# Shaping a nanobody against the DrtA carrier domain

The target is the carrier domain of DrtA, a low-reducing polyketide synthase from Aspergillus calidoustus. Its binding site is a largely helical surface that combines leucines, alanines and aromatic rings with polar and charged side chains.

Target sequence: ALTEAAIELFQSQLLRMLRLDEPIKANKPLSAYGMDSLSAVKLRNWVEKSFSVTFAVFEILGANGLQALCSKLITRL

Starting nanobody (VHH) sequence: QVQLVESGGGLVQAGGSLRLSCAASGSISRILEMGWYRQAPGKQRELVAAIYSAGAIDYADSVKGRFTLSRDNAKNTVYLQMNSLKPEDTAVYYCNVISSRSYWGQGTQVTVSS

Modelled complex:
């Protein structure tokens, strides 16, 4: 499904952005993987440039994981 | 089902150029990303270049200024122009399309001799 494809894409982007050893789990908070205000701004900017969708920084920091965030992305495309 | 047709690989001397193409066909819904990854023997597959639905392009640092990704939306095709090729660019290059799921091409060998 499109949401699952978006999750894979975000996992790859976050692996590079946060310099992780393994992909993040889709149901875990992004803060558990070192997401902070600076990285949330970088992700917001990347999403806007890549998909023309604007997330608030608090949406990213408060997200209950990539499943929730990517579901919002797909709705706003 | 989405099918990817890759072409353009081959053997080239250092400093040379190659142009890869990847055409996506079949039951194509919304495309989130089209791009190229590469894998050299004994190494992990790495991003080379990707274009996203709104038009932004990411490049690996190692290829910036030498490789150019472009897209023909009417044909669902991406092209990778590879200039100033180096032996370290030697790898199998895979087309990747993300839509309803992630699709991968069969890979095309690029070999750059010194």
């Amino acid at each position: 499904a499109l949401t699952e494809a978006a999750i894979e894409l975000f996992q790859s982007q976050l692996l590079r952005m946060l310099r992780l050893d393994e992909p993040i789990k889709a149901n875990k908070p992004l803060s558990a993987y070192g997401m902070d205000s600076l990285s949330a701004v970088k992700l917001r900017n990347w999403v806007e440039k890549s998909f023309s969708v604007t997330f608030a920084v608090f949406e990213i920091l408060g997200a209950n994981g990539l499943q929730a965030l990517c579901s919002k992305l797909i709705t706003r495309l | 089902q989405v099918q990817l047709v890759e072409s353009g690989g081959g053997l080239v001397q250092a400093g040379g150029s190659l142009r890869l193409s990847c055409a996506a066909s079949g039951s194509i819904s919304r495309i989130l990303e089209m791009g190229w990854y590469r894998q050299a023997p004994g190494k992990q597959r790495e991003l080379v270049a990707a274009i996203y639905s709104a038009g932004a392009i990411d490049y690996a640092d190692s290829v910036k200024g030498r490789f150019t990704l472009s897209r023909d939306n009417a044909k669902n095709t991406v092209y990778l122009q590879m200039n100033s090729l180096k032996p370290e660019d030697t790898a199998v290059y895979y087309c990747n399309v993300i839509s309803s799921r992630s699709y991968w091409g069969q890979g095309t060998q690029v070999t750059v001799s010194s």

All structures and outcomes here are computed predictions, not laboratory measurements. Numbering is sequential along each chain rather than by an antibody scheme. Target residues are labelled as such, and all others belong to the binder. Each round mutates the current lead, the best design so far.

## CDR1 and the neighbouring loops

Round 1 tests p.Leu32Val/p.Ser102Lys. Leu32 in CDR1 rests against target Leu2, Ala6 and Phe51, while Ser102 in CDR3 grazes target Glu8. The pair is predicted to make the binder far inferior to the starting design. No reliable binding arrangement emerges. Valine may fit this hydrophobic patch poorly, but its effect cannot be separated from the lysine's.

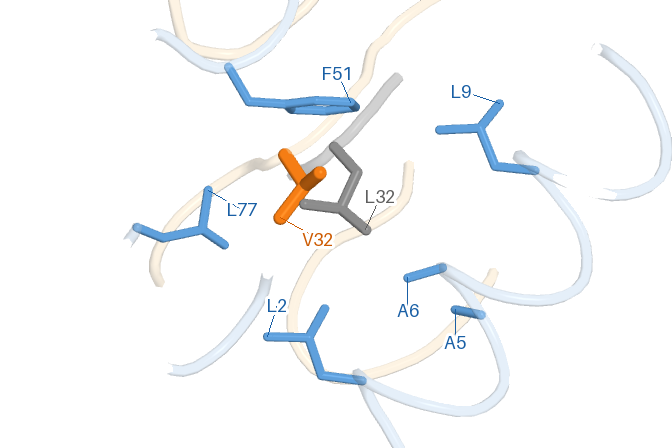
The p.Leu32Val site, with the old side chain gray, the new one orange, and target residues including Leu2, Ala6 and Phe51 blue. Dashes in these pictures mark polar contacts in a single prediction; only those that persist from model to model count as bonds in the text.

Round 2 tries p.Leu32Trp/p.Tyr52His, replacing the same leucine along with a CDR2 tyrosine that lies against target Leu9, Trp46, Ser50 and Phe51. The variant's predicted affinity is far lower. Its placement is uncertain, possibly because two well-packed side chains change shape at once.

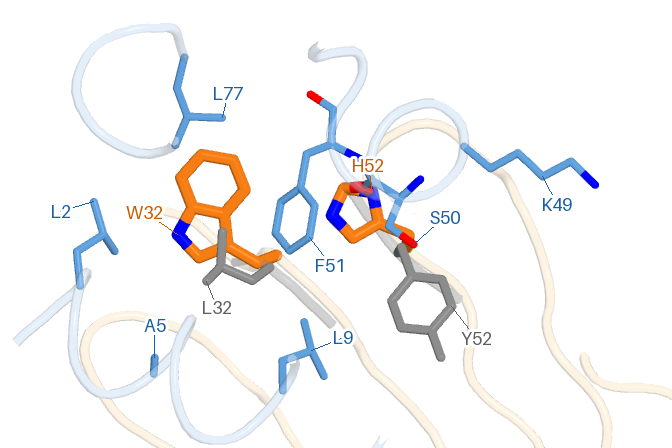
The p.Leu32Trp/p.Tyr52His sites with target Leu2, Leu9, Ser50 and Phe51.

Round 3 makes the change p.Tyr52Ser/p.Ser53Thr/p.Ser102Asn. Besides the packed tyrosine and peripheral Ser102, it alters Ser53, which hydrogen-bonds to the backbone of target Ser50. The computed outcome is a steep decline in binding, with no dependable complex. Loss of the aromatic ring is a plausible cause, though it is not tested alone.

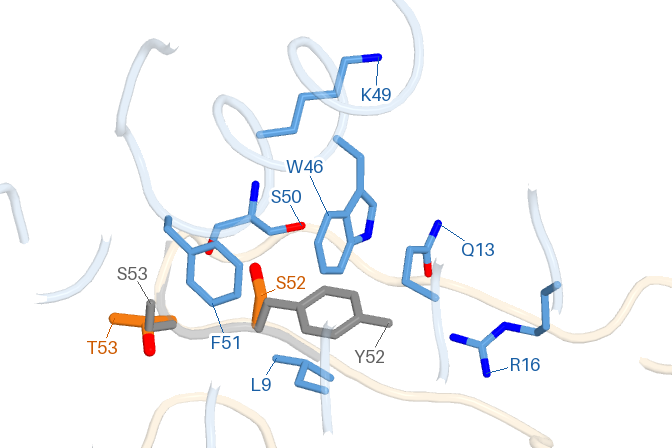
The p.Tyr52Ser/p.Ser53Thr sites, laid onto the earlier design's pose, with target Trp46, Ser50 and Phe51.

## CDR2 and the edge of CDR3

Round 4 introduces p.Asp58Glu/p.Ile98Val. Asp58 hydrogen-bonds to target Trp46, and Ile98 sits against target Ala5 and Leu9. The mutations raise predicted affinity, and both enter the current lead. Glu58 trades the hydrogen bond for a salt bridge with target Arg16, while Val98 keeps the isoleucine's partners. Glutamate's extra methylene probably helps its charge reach the arginine, although either mutation could supply the gain.

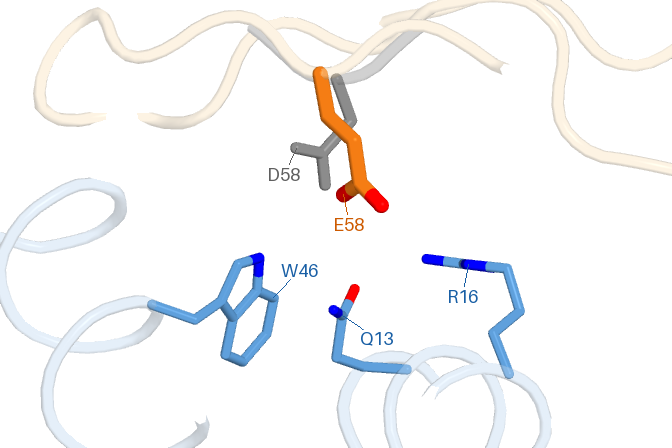
The p.Asp58Glu site with target Gln13, Arg16 and Trp46.

Round 5 applies p.Ala56Glu to an alanine lying against target Lys49. In modelled binding, the variant is far inferior to the current lead and finds no well-defined position. An acid beside a lysine looks attractive, but there may be too little room for it.

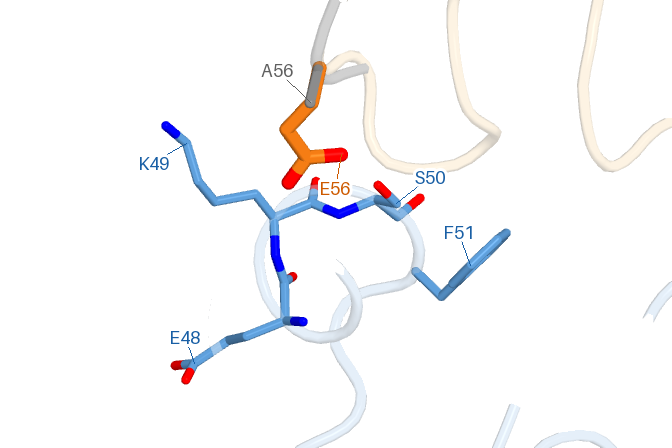
The p.Ala56Glu site, laid onto the earlier design's pose, with target Glu48, Lys49 and Ser50.

Round 6 examines p.Ser99Val, at a CDR3 serine that only brushes target Leu2 and Ala5. Predicted affinity is much lower. Valine makes the same faint contacts, and elsewhere Tyr52 loses its packing with target Phe51. These small differences do not readily explain so large a drop.

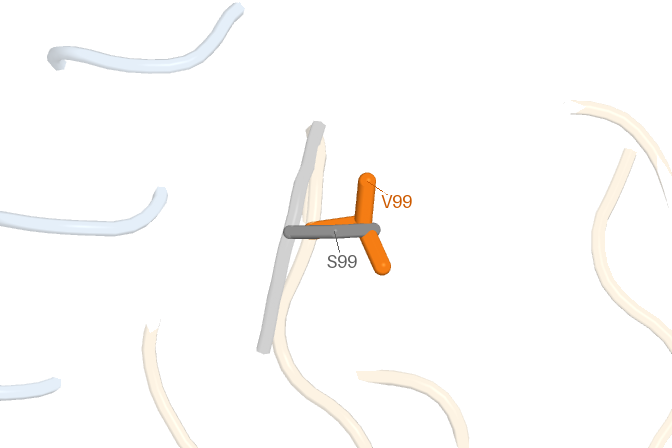
The p.Ser99Val site, with no target residue close enough to be drawn.

Round 7 changes the alanine beside target Lys49 with p.Ala56Thr. The expected result is a decline in binding. Threonine keeps that contact and even adds a hydrogen bond to the lysine's backbone. Taken with the glutamate variant, this suggests that small size matters more here than an extra polar interaction.

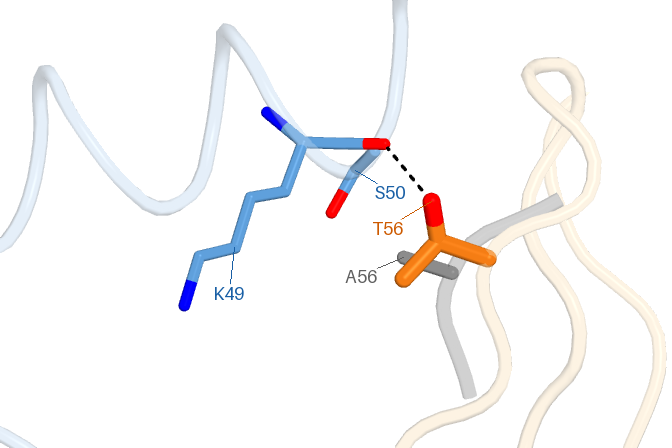
The p.Ala56Thr site with target Lys49 and Ser50.

Round 8 introduces p.Ser53Leu, where serine hydrogen-bonds to the backbone of target Ser50 through both its own backbone and its side chain. The mutation raises computed affinity and is carried forward. Leu53 keeps the backbone bond and gains contact with target Phe51 and Leu77, so burying nonpolar surface apparently outweighs losing the hydroxyl. Tyr52 again parts from target Phe51, making that loss an unlikely explanation for round 6.

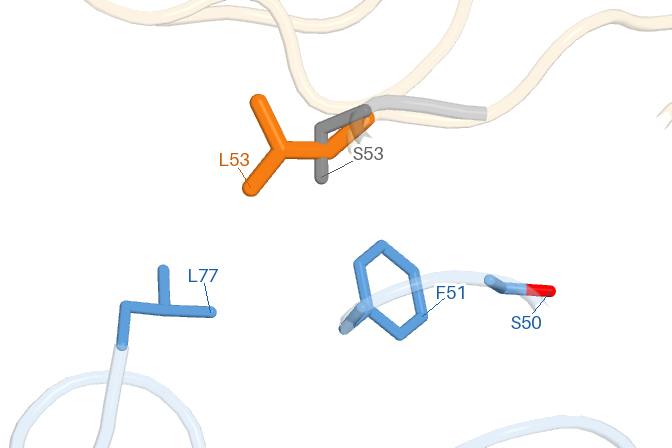
The p.Ser53Leu site with target Ser50, Phe51 and Leu77.

## Around target Leu9, Ser50 and Phe51

Round 9 tests p.Glu33Ile/p.Ser102Met. Glu33 leans on target Leu9, and Ser102 now skims target Ala5 and Glu8. The variant is predicted to be a far poorer binder than the current lead. Ile33 still meets target Leu9, Met102 grazes target Glu8, and Tyr52 regains target Phe51. However, framework Leu47 loses target Arg16 and Val98 loses target Ala5, suggesting that one or both mutations shift how the binder sits.

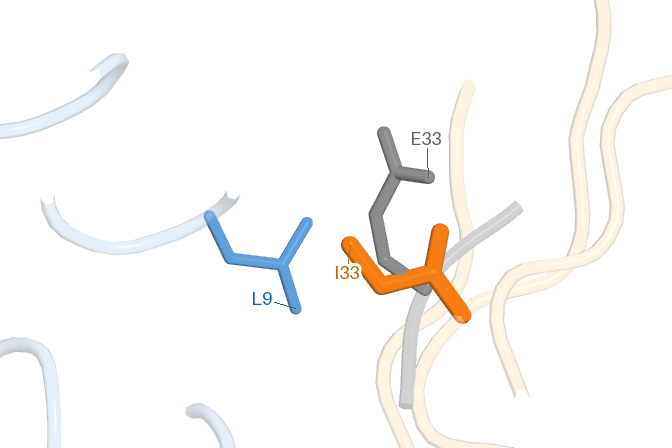
The p.Glu33Ile site with target Leu9.

Round 10 tries p.Tyr52Val/p.Ala54Gln. Tyr52 contacts target Leu9, Trp46 and Ser50, while Ala54 nestles against target Ser50 and Phe51, sharing a backbone hydrogen bond with the former. Modelled affinity is far lower, and the binder cannot be placed reliably. Removing a ring while enlarging a closely packed residue may spoil the fit of CDR2.

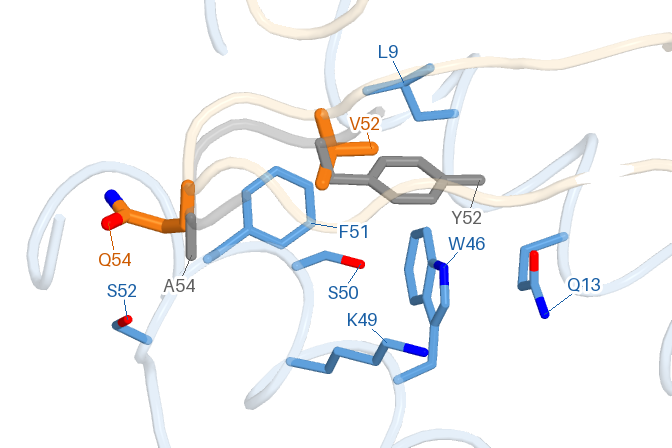
The p.Tyr52Val/p.Ala54Gln sites with target Leu9, Trp46, Ser50 and Phe51.

Round 11 changes only that alanine beside target Ser50 and Phe51, with p.Ala54Leu. The predicted outcome is a large decline in binding. Leu54 retains the alanine's contacts and reaches target Ser52, but Leu53 loses both its backbone bond to target Ser50 and its contact with target Leu77. The added bulk seems to displace its neighbour.

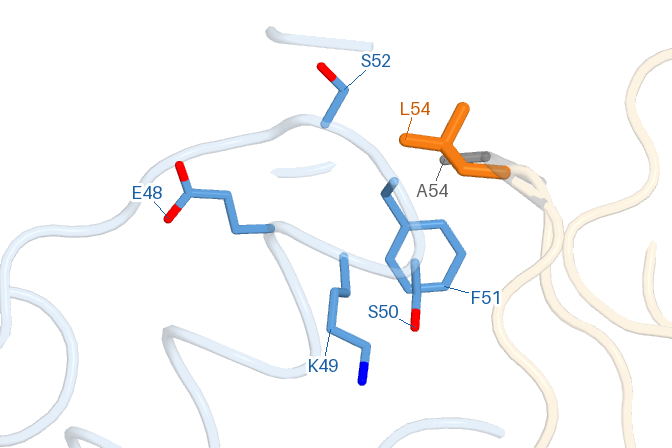
The p.Ala54Leu site with target Ser50, Phe51 and Ser52.

Round 12 introduces p.Arg30Gln/p.Leu32Tyr/p.Arg101Asn. Arg30 lies along target Leu77, Leu32 covers target Leu2, Ala6 and Phe51, and Arg101 just reaches target Ala5. Together the mutations sharply lower expected affinity, leaving no trustworthy arrangement. Tyrosine may be too large or polar for the leucine's place, though the other changes could contribute.

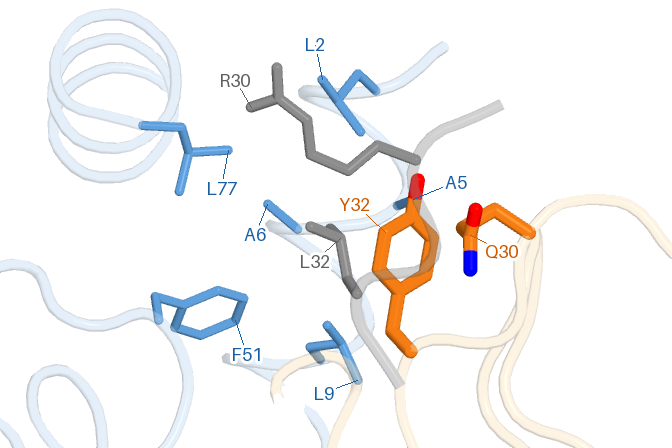
The p.Arg30Gln/p.Leu32Tyr sites with target Leu2, Ala6, Phe51 and Leu77.

## CDR2 and the CDR3 backbone contact

Round 13 tests p.Leu53Lys/p.Glu58Asp/p.Ser100Arg. Leu53 contacts target Ser50, Phe51 and Leu77, Glu58 pairs with target Arg16, and Ser100 shares a backbone hydrogen bond with target Ala1. Predicted binding is far inferior to that of the current lead. Lys53 and Arg100 preserve their predecessors' contacts, Asp58 returns to target Trp46, and Arg30 moves from target Leu77 to target Leu2. Likely costs are the lost salt bridge and a charge placed against nonpolar surface.

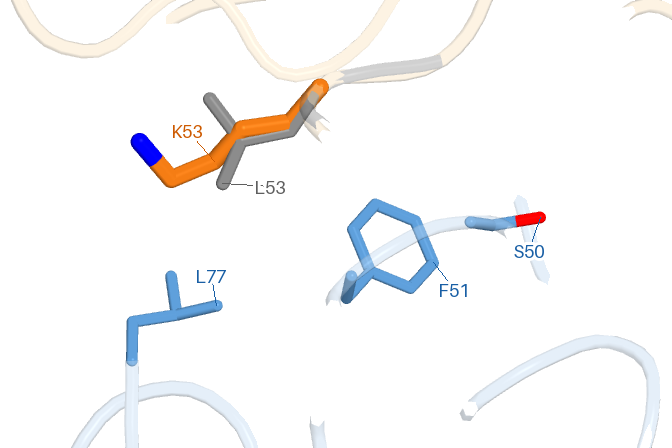
The p.Leu53Lys site with target Ser50, Phe51 and Leu77.

Round 14 tries p.Glu58Ile/p.Ser100Met, again replacing the partners of target Arg16 and Ala1. The variant's computed affinity is lower. Met100 keeps the backbone bond and adds packing with target Ala1 and Leu2, whereas Ile58 merely brushes target Trp46. The new packing apparently does not repay the missing salt bridge.

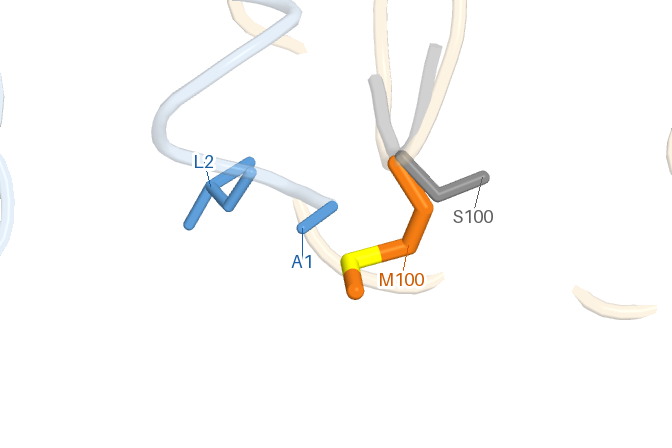
The p.Ser100Met site with target Ala1 and Leu2.

Round 15 makes the change p.Leu53Phe/p.Ser99Arg/p.Ser100Gly. Leu53 rests on target Phe51 and Leu77, Ser99 skims target Leu2 and Ala5, and Ser100 bonds to target Ala1. Modelled binding declines steeply. Phe53 and Gly100 keep the earlier contacts, and Arg99 grazes only target Ala5, so the contacts offer little explanation. Glycine might loosen CDR3, or Ser99 might matter to its shape.

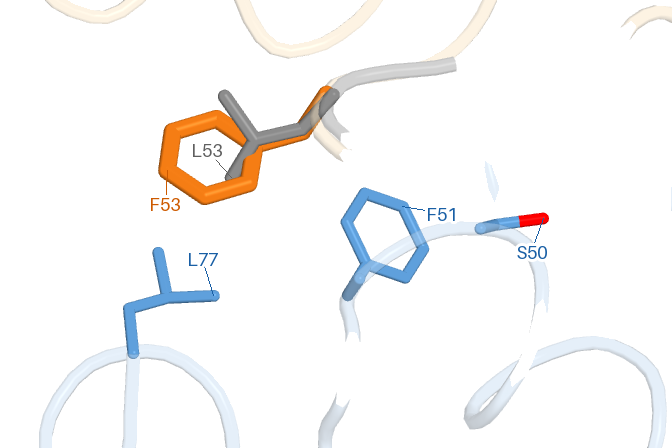
The p.Leu53Phe site with target Ser50, Phe51 and Leu77.

## Along the CDR1 loop

Round 16 introduces p.Ile28Leu at a position with no lasting target contact. Predicted affinity stays about the same, and the current lead keeps isoleucine. Leucine is equally disengaged, which probably explains why the swap matters little.

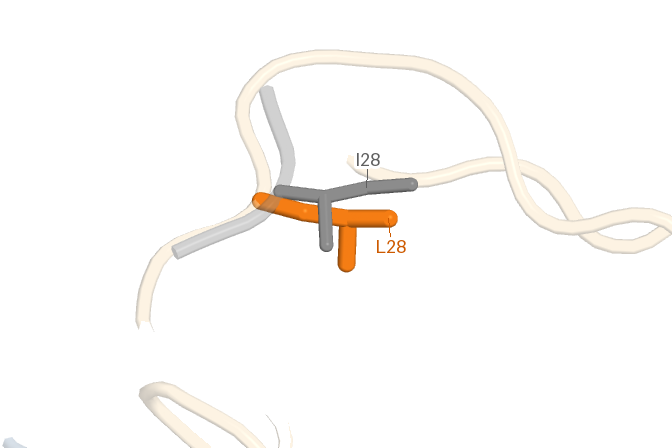
The p.Ile28Leu site, with no target residue near enough to be drawn.

Round 17 tests p.Leu32Arg/p.Ala54Ser/p.Ser100Arg. Leu32 meets target Leu2, Ala6 and Phe51, Ala54 adjoins target Ser50 and Phe51, and Ser100 bonds to target Ala1. The variant is expected to bind far less well, and no convincing complex emerges. Putting arginine's charge into a hydrophobic patch is a likely cost, but it is not isolated.

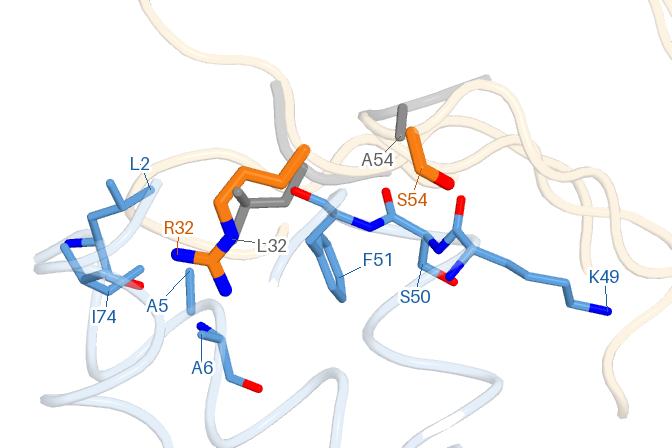
The p.Leu32Arg/p.Ala54Ser sites, laid onto the earlier design's pose, with target Leu2, Ala6, Ser50 and Phe51.

Round 18 tries p.Ser29Gly/p.Arg30Ile/p.Glu33Met. Ser29 has no persistent target partner, Arg30 contacts target Leu77, and Glu33 contacts target Leu9. Predicted affinity is higher, and all three mutations join the current lead. Gly29 remains disengaged, Ile30 lightly touches target Leu2, and Met33 lies against target Leu9. Flexible, uncharged methionine may suit that leucine better than charged glutamate or branched isoleucine, but the credit belongs to the set.

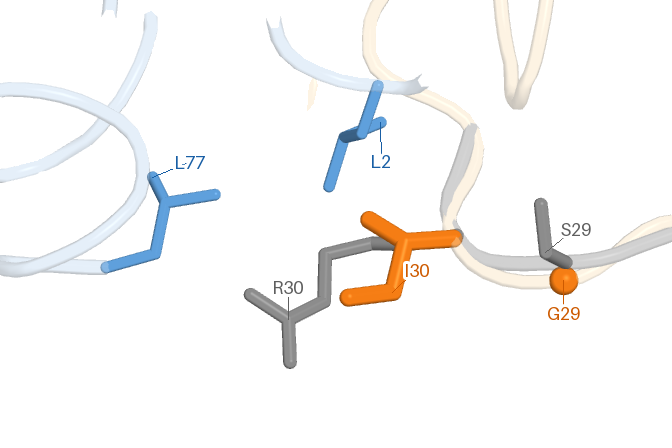
The p.Ser29Gly/p.Arg30Ile sites with target Leu2 and Leu77.

Round 19 makes the change p.Leu32Phe/p.Glu58Gln/p.Ser99Val. Leu32 now contacts target Leu2, Ala5, Ala6, Leu9 and Phe51, Glu58 pairs with target Arg16, and Ser99 brushes target Leu2 and Ala5. The computed result is a large decline in binding. Phe32 gives up target Ala6 and reaches target Ile74 and Leu77, while Leu53 loses the latter. Gln58 hydrogen-bonds to target Gln13 in place of the salt bridge, and Val99 grazes target Ala5. Crowding and lost charge pairing may both contribute, and p.Ser99Val is already costly alone in round 6.

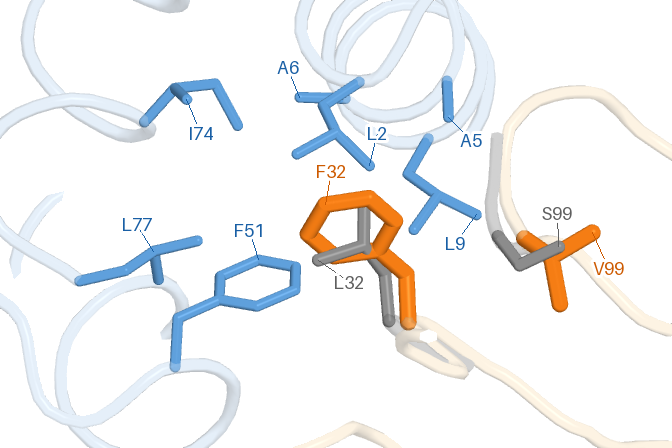
The p.Leu32Phe/p.Ser99Val sites with target Leu2, Ala5, Phe51, Ile74 and Leu77.

## The interface as a whole

The best design comes from round 18 and carries p.Ser29Gly/p.Arg30Ile/p.Glu33Met/p.Ser53Leu/p.Asp58Glu/p.Ile98Val. It is predicted to bind far better than the starting nanobody, and its interface is modelled with confidence.

Final sequence: QVQLVESGGGLVQAGGSLRLSCAASGSIGIILMMGWYRQAPGKQRELVAAIYLAGAIEYADSVKGRFTLSRDNAKNTVYLQMNSLKPEDTAVYYCNVVSSRSYWGQGTQVTVSS

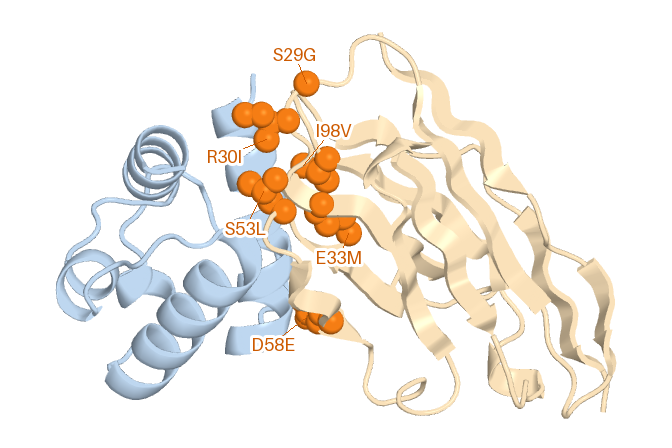
The whole final complex, with the target pale blue, the binder pale orange, and side chains that differ from the start as orange spheres.

The predictions favor moderately sized nonpolar side chains over the target's hydrophobic surface. Leu32 spans the patch around target Leu2, Leu9 and Phe51, Met33 and Val98 meet target Leu9, and Leu53 covers target Phe51 and Leu77. Of the retained mutations, only p.Ser53Leu has its benefit shown in isolation.

In CDR2, they favor aromatic Tyr52 against target Trp46 and Ser50, small alanines at positions 54 and 56, and an acid at position 58 long enough to reach target Arg16, which Leu47 also contacts. Backbone hydrogen bonds from Leu53 and Ala54 to target Ser50, and from Ser100 to target Ala1, complete the interface.

The predictions disfavor enlarging Ala54 or Ala56 and placing valine at position 99. Every variant that replaces Leu32, Tyr52 or Glu58 also fares worse, although always alongside other mutations. An added contact is no guarantee of better predicted binding, especially when it costs a neighbour its packing or backbone bond.